# Designing a nanobody against MORN repeat containing 2

Target, MORN repeat containing 2: NQVAVCAELLFLSLQATELAAQGESQSSENLSSTPVSTPEVFKINFIFPNGDKYDGDCTRTSSGIFERNGIGIHTTPNGIVYTGSWKDDKMNGFGRLEHFSGAVYEGNFKDNMFHGLGTYTFPTGAKYTGNFNENRVEGEGQYTDIHGLEWCGNFHFTAAPGLRLKLHM

Starting nanobody (numbered sequentially, like the target): QVQLQESGGGLVQAGGSLRLSCAASGNISSFLIVGWYRQAPGKEREFVAGILSSGTYYADSVKGRFTISRDNAKNTVYLQMNSLKPEDTAVYYCAASDRSRPRFYWGQGTQVTVSS

In silico complex, binder last:
Amino acid sequence: NQVAVCAELLFLSLQATELAAQGESQSSENLSSTPVSTPEVFKINFIFPNGDKYDGDCTRTSSGIFERNGIGIHTTPNGIVYTGSWKDDKMNGFGRLEHFSGAVYEGNFKDNMFHGLGTYTFPTGAKYTGNFNENRVEGEGQYTDIHGLEWCGNFHFTAAPGLRLKLHM
Amino acid sequence: QVQLQESGGGLVQAGGSLRLSCAASGNISSFLIVGWYRQAPGKEREFVAGILSSGTYYADSVKGRFTISRDNAKNTVYLQMNSLKPEDTAVYYCAASDRSRPRFYWGQGTQVTVSS
């Protein structure tokens, strides 16, 4: 279980990074210079050259480049979906990241990475709830296996030393 | 069709508290994401607090001071704001994402002003 948990978390975090890289390359659309006052939020429905789609809030920078800012959905052709908050063209705040395998992360994001409190649901239905730092699992957390048994302990990037079974009494 | 209406904003001194409410005209149980955002003058809108199926989530700047909650029977989302600081001054917006369709709803906003 510890190996499977670590491998799955690493896999999903690499996909979060990959999604951010794809979005970054698409910010150079043809727009005129604008005033430097309060940026206005507008809704956009955009299809990236690689087939990714974004439906949500955007703002335009002072140089005329638009960035995802607010709340929106970003979808890849192979079925990876992020629904949540965006800041400065990065996943930031909170959201839900779904992978086509059935894996799901729900929780805090900071600059395209899992950060803070989050719940990772494995394709099997097992869950981990705890703290993330730059896509890595750290600190106190709870793992719920496929049978509903809860295991508590301190978790670290590749393994969770000292796991304890949490009994529902 | 879904409408969100914020209330509870106002002027408060630093260290004080306010409770914001967001009343929904639609079926709030159908929302995938419900949250509070804020926008200070000259700044971009930023995430404050949110509710997902797995629990509640907060921006680092408000952890321990703000609490988001939901009352499904009243179709209302709350933001309890304690230990307010001048930098919390902003227009606060309620937002929700519809589970049945990829659609986002924003409220009109409520002004919160924290004076030193």

All structures and binding outcomes here are computer predictions, not measurements.

## Gly35 to Asp

What happens when the binder's Gly35, in CDR1, becomes Asp?

Result: The variant is predicted to bind far more weakly than the starting sequence. Gly35 only grazes target Phe94, and with Asp the complex cannot be placed reliably. There may be little room for a charged side chain here.

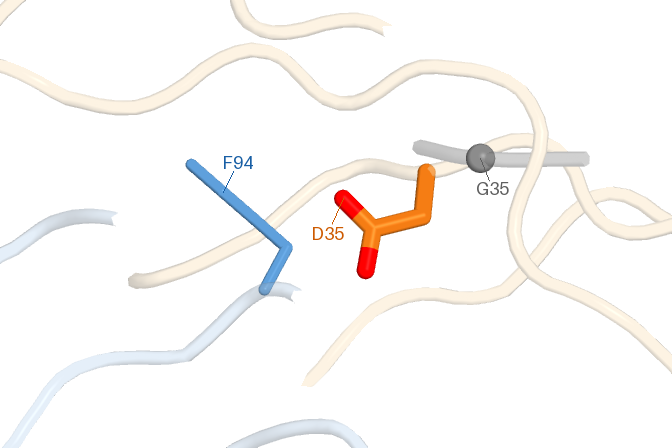
Gly35 to Asp near Phe94, with the old residue gray, the new one orange and target residues blue. Throughout, dashed lines are the polar contacts of just the one model drawn; a bond that most other predictions lack is treated as absent in the text.

## Phe104 to Leu

How does Leu compare with Phe104 in CDR3?

Result: It is predicted to impair binding. Both pack against target Ile71, Gly72 and Ile73, but Leu loses the contact with Thr83, probably because it is smaller.

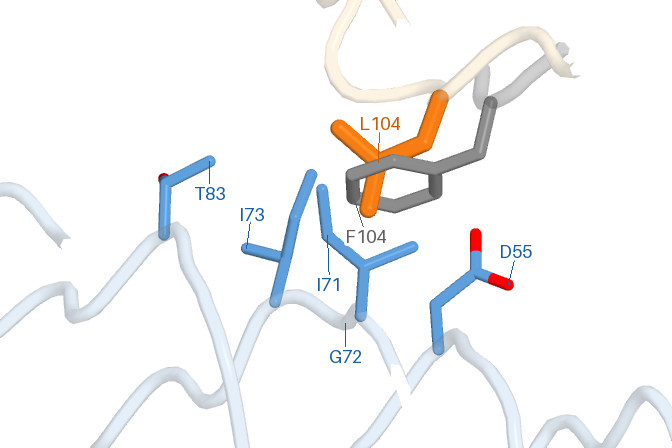
Phe104 to Leu, with target Ile71, Gly72, Ile73 and Thr83.

## Gly50 to Trp and Leu52 to Lys

What follows from these two CDR2 mutations?

Result: The pair comes out far behind in the prediction. Gly50 lies at the edge of target Phe94, while Leu52 rests on Phe94, Gly95 and Glu106. The variant has no dependable docking position, and either the bulk or the charge could be responsible.

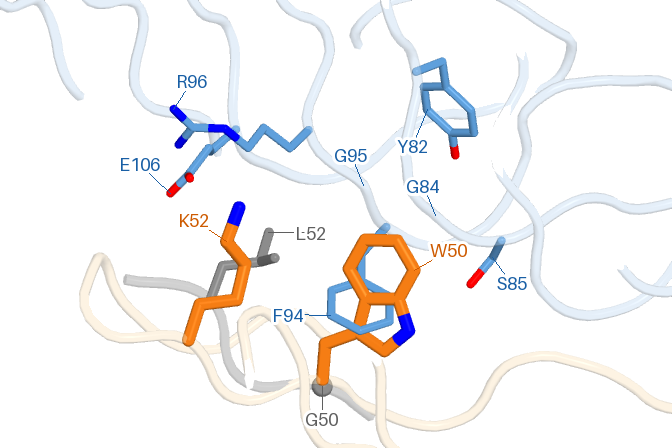
Gly50 to Trp and Leu52 to Lys, overlaid on the parent's pose near target Phe94, Gly95 and Glu106.

## Val34 to Gln and Ser54 to Val

How does the binder fare with Gln34 in CDR1 and Val54 in CDR2?

Result: It is expected to be a much weaker binder, with an uncertain pose. Val34 only brushes target Phe94, whereas Ser54 hydrogen-bonds to Glu106 and packs against Thr119. Losing the Ser hydroxyl may matter, but neither mutation is tested alone.

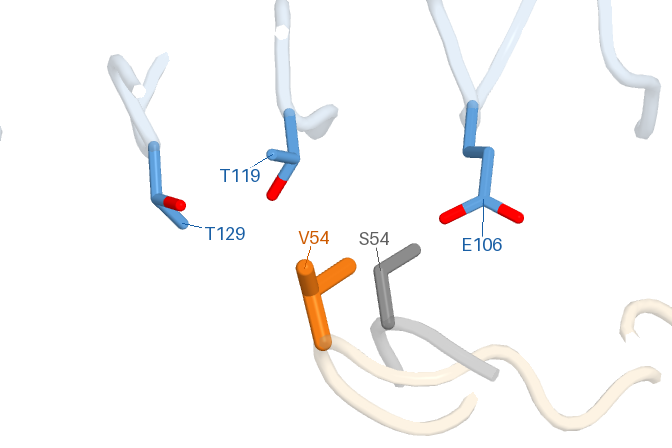
Ser54 to Val, with target Glu106, Thr119 and Thr129.

## Ile51 to Gly

What does removing the Ile51 side chain from CDR2 do?

Result: It is predicted to impair binding severely, leaving no reliable pose. The marginal contact of Ile51 with target Phe94 does not explain this, so its side chain may instead support the loop's shape.

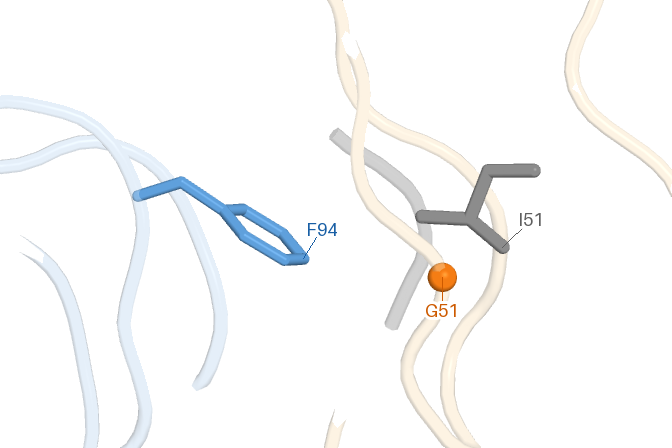
Ile51 to Gly, with target Phe94.

## Ser53 to Arg

How does Arg do in place of Ser53 in CDR2?

Result: The variant is a poorer predicted binder. Ser53 hydrogen-bonds to target Glu106. Arg could in principle pair with that acid, yet no convincing pose emerges, perhaps because of its length or nearby target Arg96.

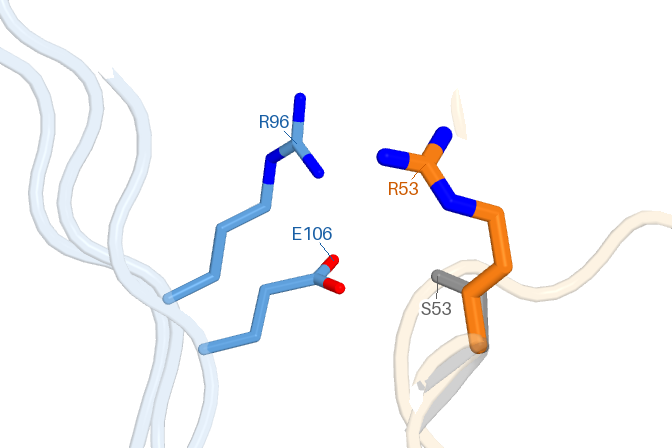
Ser53 to Arg, with target Arg96 and Glu106.

## Ser53 to Val and Tyr57 to Asp

What is the joint effect of these CDR2 mutations?

Result: The variant is predicted to bind far more weakly, and its placement is uncertain. Val lacks the hydroxyl Ser53 offers target Glu106. Binder Tyr57 covers target Phe94, Glu106, Gly107, Asn108 and Leu117 and hydrogen-bonds to the Glu106 backbone. Losing that ring is a plausible cause, though not an isolated one.

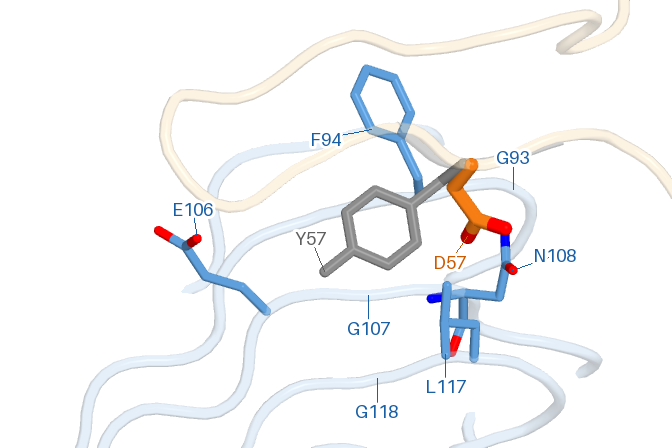
Tyr57 to Asp, overlaid on the parent's pose near target Phe94, Glu106, Asn108 and Leu117.

## Leu52 to Phe

What happens with an aromatic ring at CDR2 position 52?

Result: It comes out behind in the prediction, without a settled pose. Phe is hydrophobic like Leu, but may fit poorly where Leu meets target Phe94, Gly95 and Glu106.

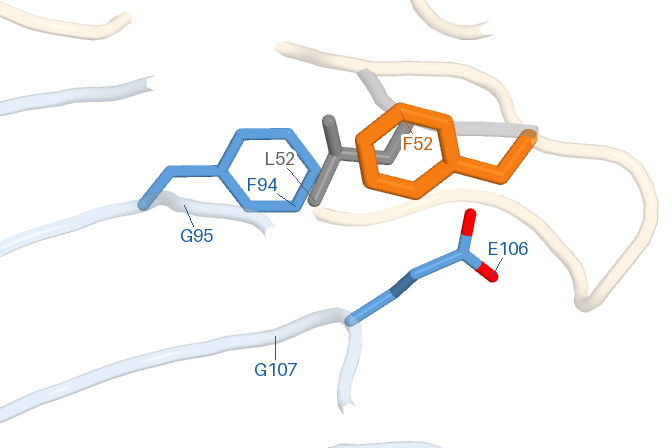
Leu52 to Phe, with target Phe94, Gly95 and Glu106.

## Ser53 to Asp

How does an acid do at CDR2 position 53?

Result: It is predicted to improve binding, and this variant becomes the parent sequence. Local contacts do not explain why, since a hydrogen bond to target Glu106 gives way to neighboring like charges. A small shift of the binder may contribute: its Asp60 now hydrogen-bonds to target His115 and its Pro102 meets target Asp55, while its Phe104 leaves target Thr83.

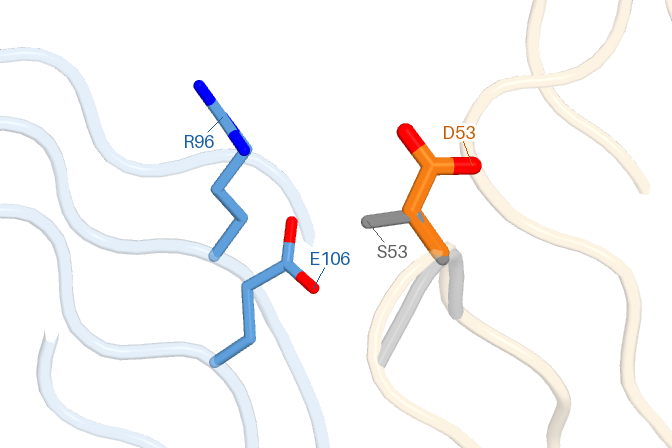
Ser53 to Asp, with target Arg96 and Glu106.

## Pro102 to Arg

What does exchanging Pro102 for Arg do in CDR3?

Result: The variant is expected to be a much stronger binder and is the new parent sequence. Pro102 packs against target Asp55, whereas Arg102 holds no lasting contact. Instead, binder Arg101 reaches target Ile73 and forms a salt bridge with Glu98, despite nearby Arg96. Removing the rigid Pro may let the loop rearrange.

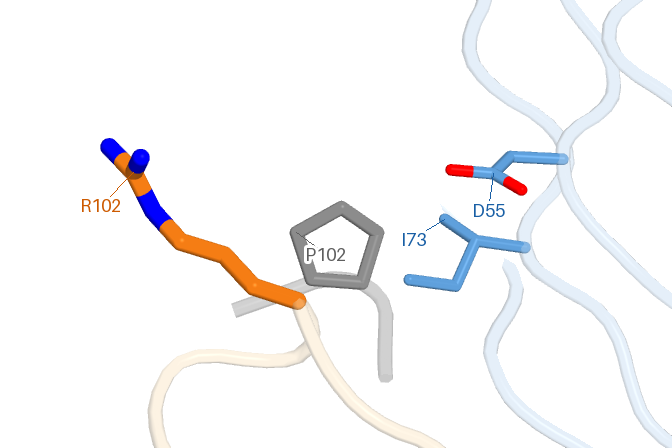
Pro102 to Arg, with target Asp55 and Ile73.

## Ile33 to Phe

How does Phe compare with Ile33 in CDR1?

Result: Phe is predicted to bind more tightly and joins the parent sequence. It keeps the contacts with target Thr83 and Phe94 and adds Ile71 and Gly84, suggesting that the ring fills this surface better. Binder Asp53 also no longer sits close to target Glu106.

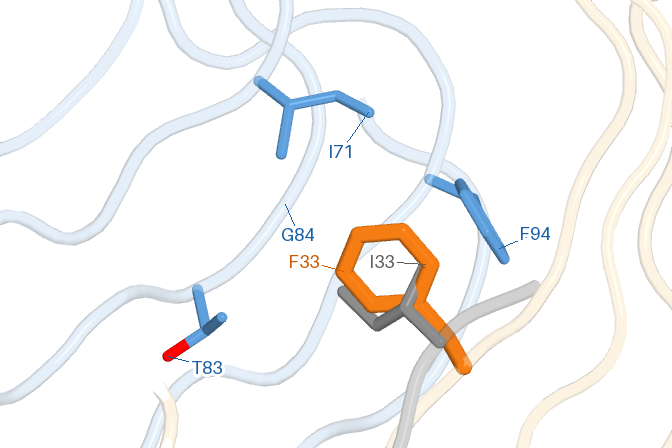
Ile33 to Phe, with target Ile71, Thr83, Gly84 and Phe94.

## Arg101 to Thr and Phe104 to Arg

What follows from these two CDR3 mutations?

Result: The pair comes out ahead in the prediction, and both are carried forward. Where Phe104 packed on target Ile71, Gly72 and Ile73, Arg104 forms salt bridges with target Asp55 and Asp57 and hydrogen-bonds to the Gly56 and Ile71 backbones.

Thr101 gives up the contacts of Arg101, but binder Arg102 takes over at target Ile73 and Thr83. Binder Asp53 again nears target Glu106. Charge pairing probably helps, although neither mutation can be credited alone.

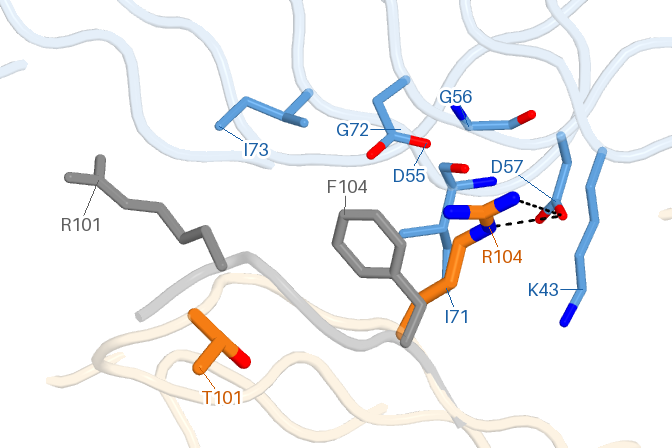
Arg101 to Thr and Phe104 to Arg, with target Asp55, Gly56, Asp57, Ile71 and Ile73.

## Thr56 to Ile

How does Ile do in place of Thr56 in CDR2?

Result: Predicted binding is essentially unchanged, and the parent sequence keeps Thr. Either residue only skims target Leu117, so the extra hydrophobic surface probably has little to pack against.

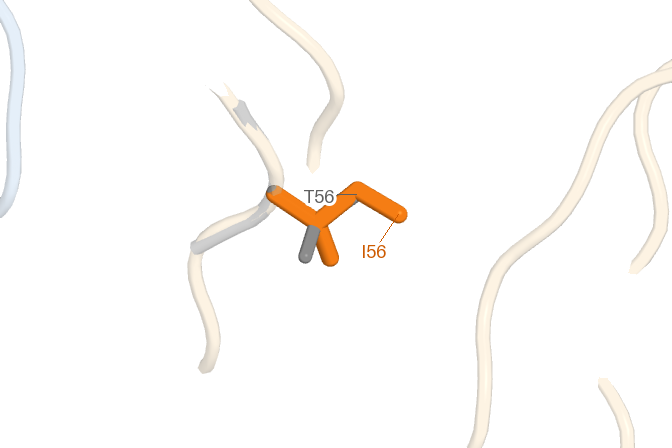
Thr56 to Ile, with no target residue close enough to be drawn.

## Arg102 to Pro

What happens when CDR3 position 102 returns to Pro?

Result: The variant is a far poorer predicted binder, with no trustworthy pose. In the parent sequence, Arg102 packs against target Ile73, hydrogen-bonds to Thr83 and forms a salt bridge with Glu98. Pro cannot supply the polar contacts, and binder Arg101 is no longer there to substitute.

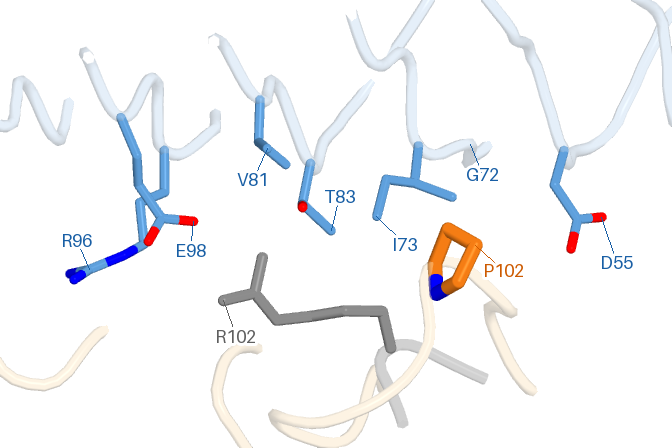
Arg102 to Pro, overlaid on the parent's pose near target Ile73, Thr83, Arg96 and Glu98.

## Arg102 to Ser

And what about Ser at this CDR3 position?

Result: It is predicted to bind much more weakly, again without a clear pose. Ser is flexible but short and uncharged, which suggests that the reach of Arg toward target Thr83 and Glu98 matters beyond loop freedom.

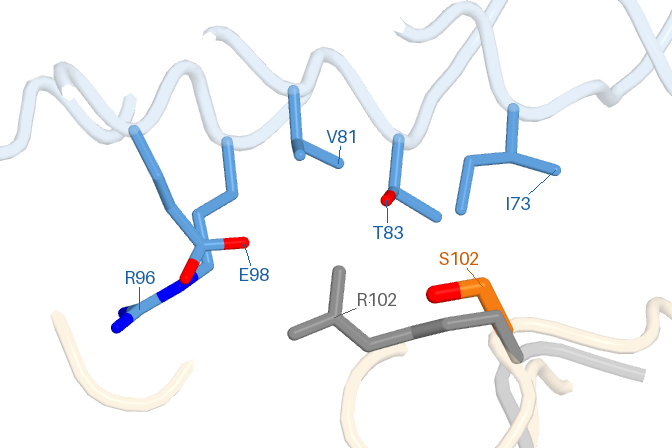
Arg102 to Ser, overlaid on the parent's pose near target Ile73, Thr83, Arg96 and Glu98.

## Leu52 to Arg

What does a positive charge do at CDR2 position 52?

Result: It is predicted to impair binding greatly, and no reliable complex emerges. Although target Glu106 is close, a long, charged side chain probably cannot reproduce the packing of Leu against Phe94 and Gly95.

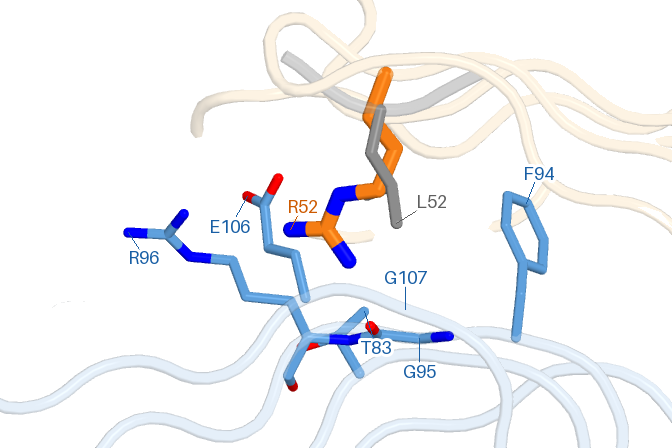
Leu52 to Arg, overlaid on the parent's pose near target Phe94, Gly95, Arg96 and Glu106.

## Leu52 to Val

How does Val compare with Leu52 in CDR2?

Result: Val comes out far behind in the prediction. It still meets target Phe94 and Glu106 but misses Gly95. Binder Phe33 also loses target Ile71, Thr83 and Gly84, while binder Glu44 gains Asn69. The shorter side chain may let the whole binder shift.

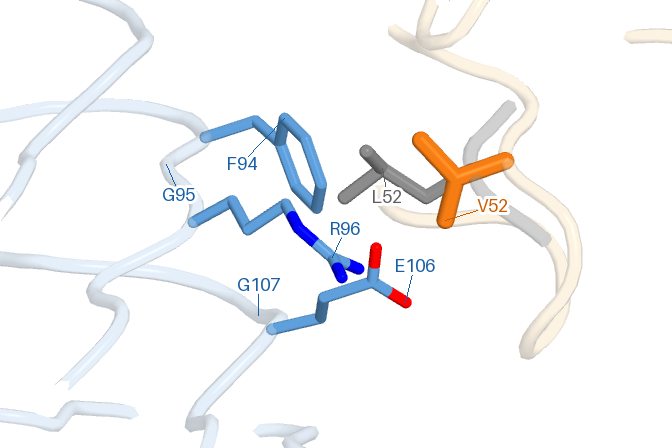
Leu52 to Val, with target Phe94, Gly95 and Glu106.

## What this target wants from a binder

The best design carries Ile33 to Phe, Ser53 to Asp, Arg101 to Thr, Pro102 to Arg and Phe104 to Arg. It is predicted to bind far more tightly than the start, with a confidently modelled interface.

Final sequence: QVQLQESGGGLVQAGGSLRLSCAASGNISSFLFVGWYRQAPGKEREFVAGILDSGTYYADSVKGRFTISRDNAKNTVYLQMNSLKPEDTAVYYCAASDRSTRRRYWGQGTQVTVSS

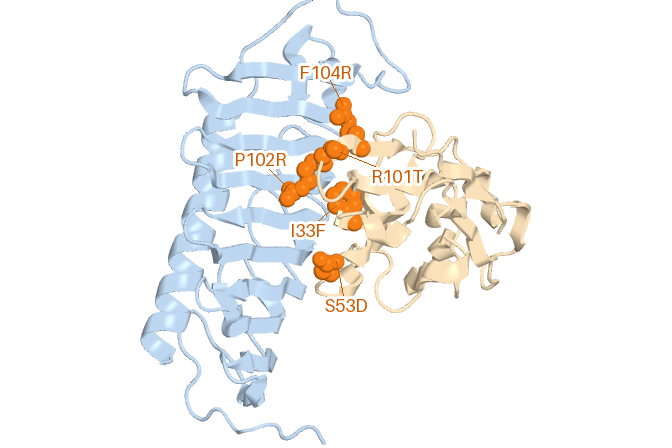
The final complex, with the target pale blue, the binder pale orange and side chains that differ from the start as orange spheres.

The predictions favor well-fitted hydrophobic side chains around target Phe94: Phe at binder position 33 and Leu at 52, where Phe, Val and Arg all fall behind. At the acidic patches they favor Arg in CDR3, with position 102 facing target Glu98 and position 104, changed together with Thr101, facing target Asp55 and Asp57.

In CDR2, binder Ser54 and Tyr57 hydrogen-bond to target Glu106 and appear worth keeping, though each is changed only in a pair. Position 53 favors Asp over Ser or Arg for unclear reasons, and position 56 accepts Thr or Ile. The binder's framework residues Tyr37, Phe47, Asp60 and Trp106 also contact the target but are untested.

The predictions argue against an acid at binder position 35, Gly at 51, and Pro or Ser at 102. The first two show that a residue with almost no target contact can still matter.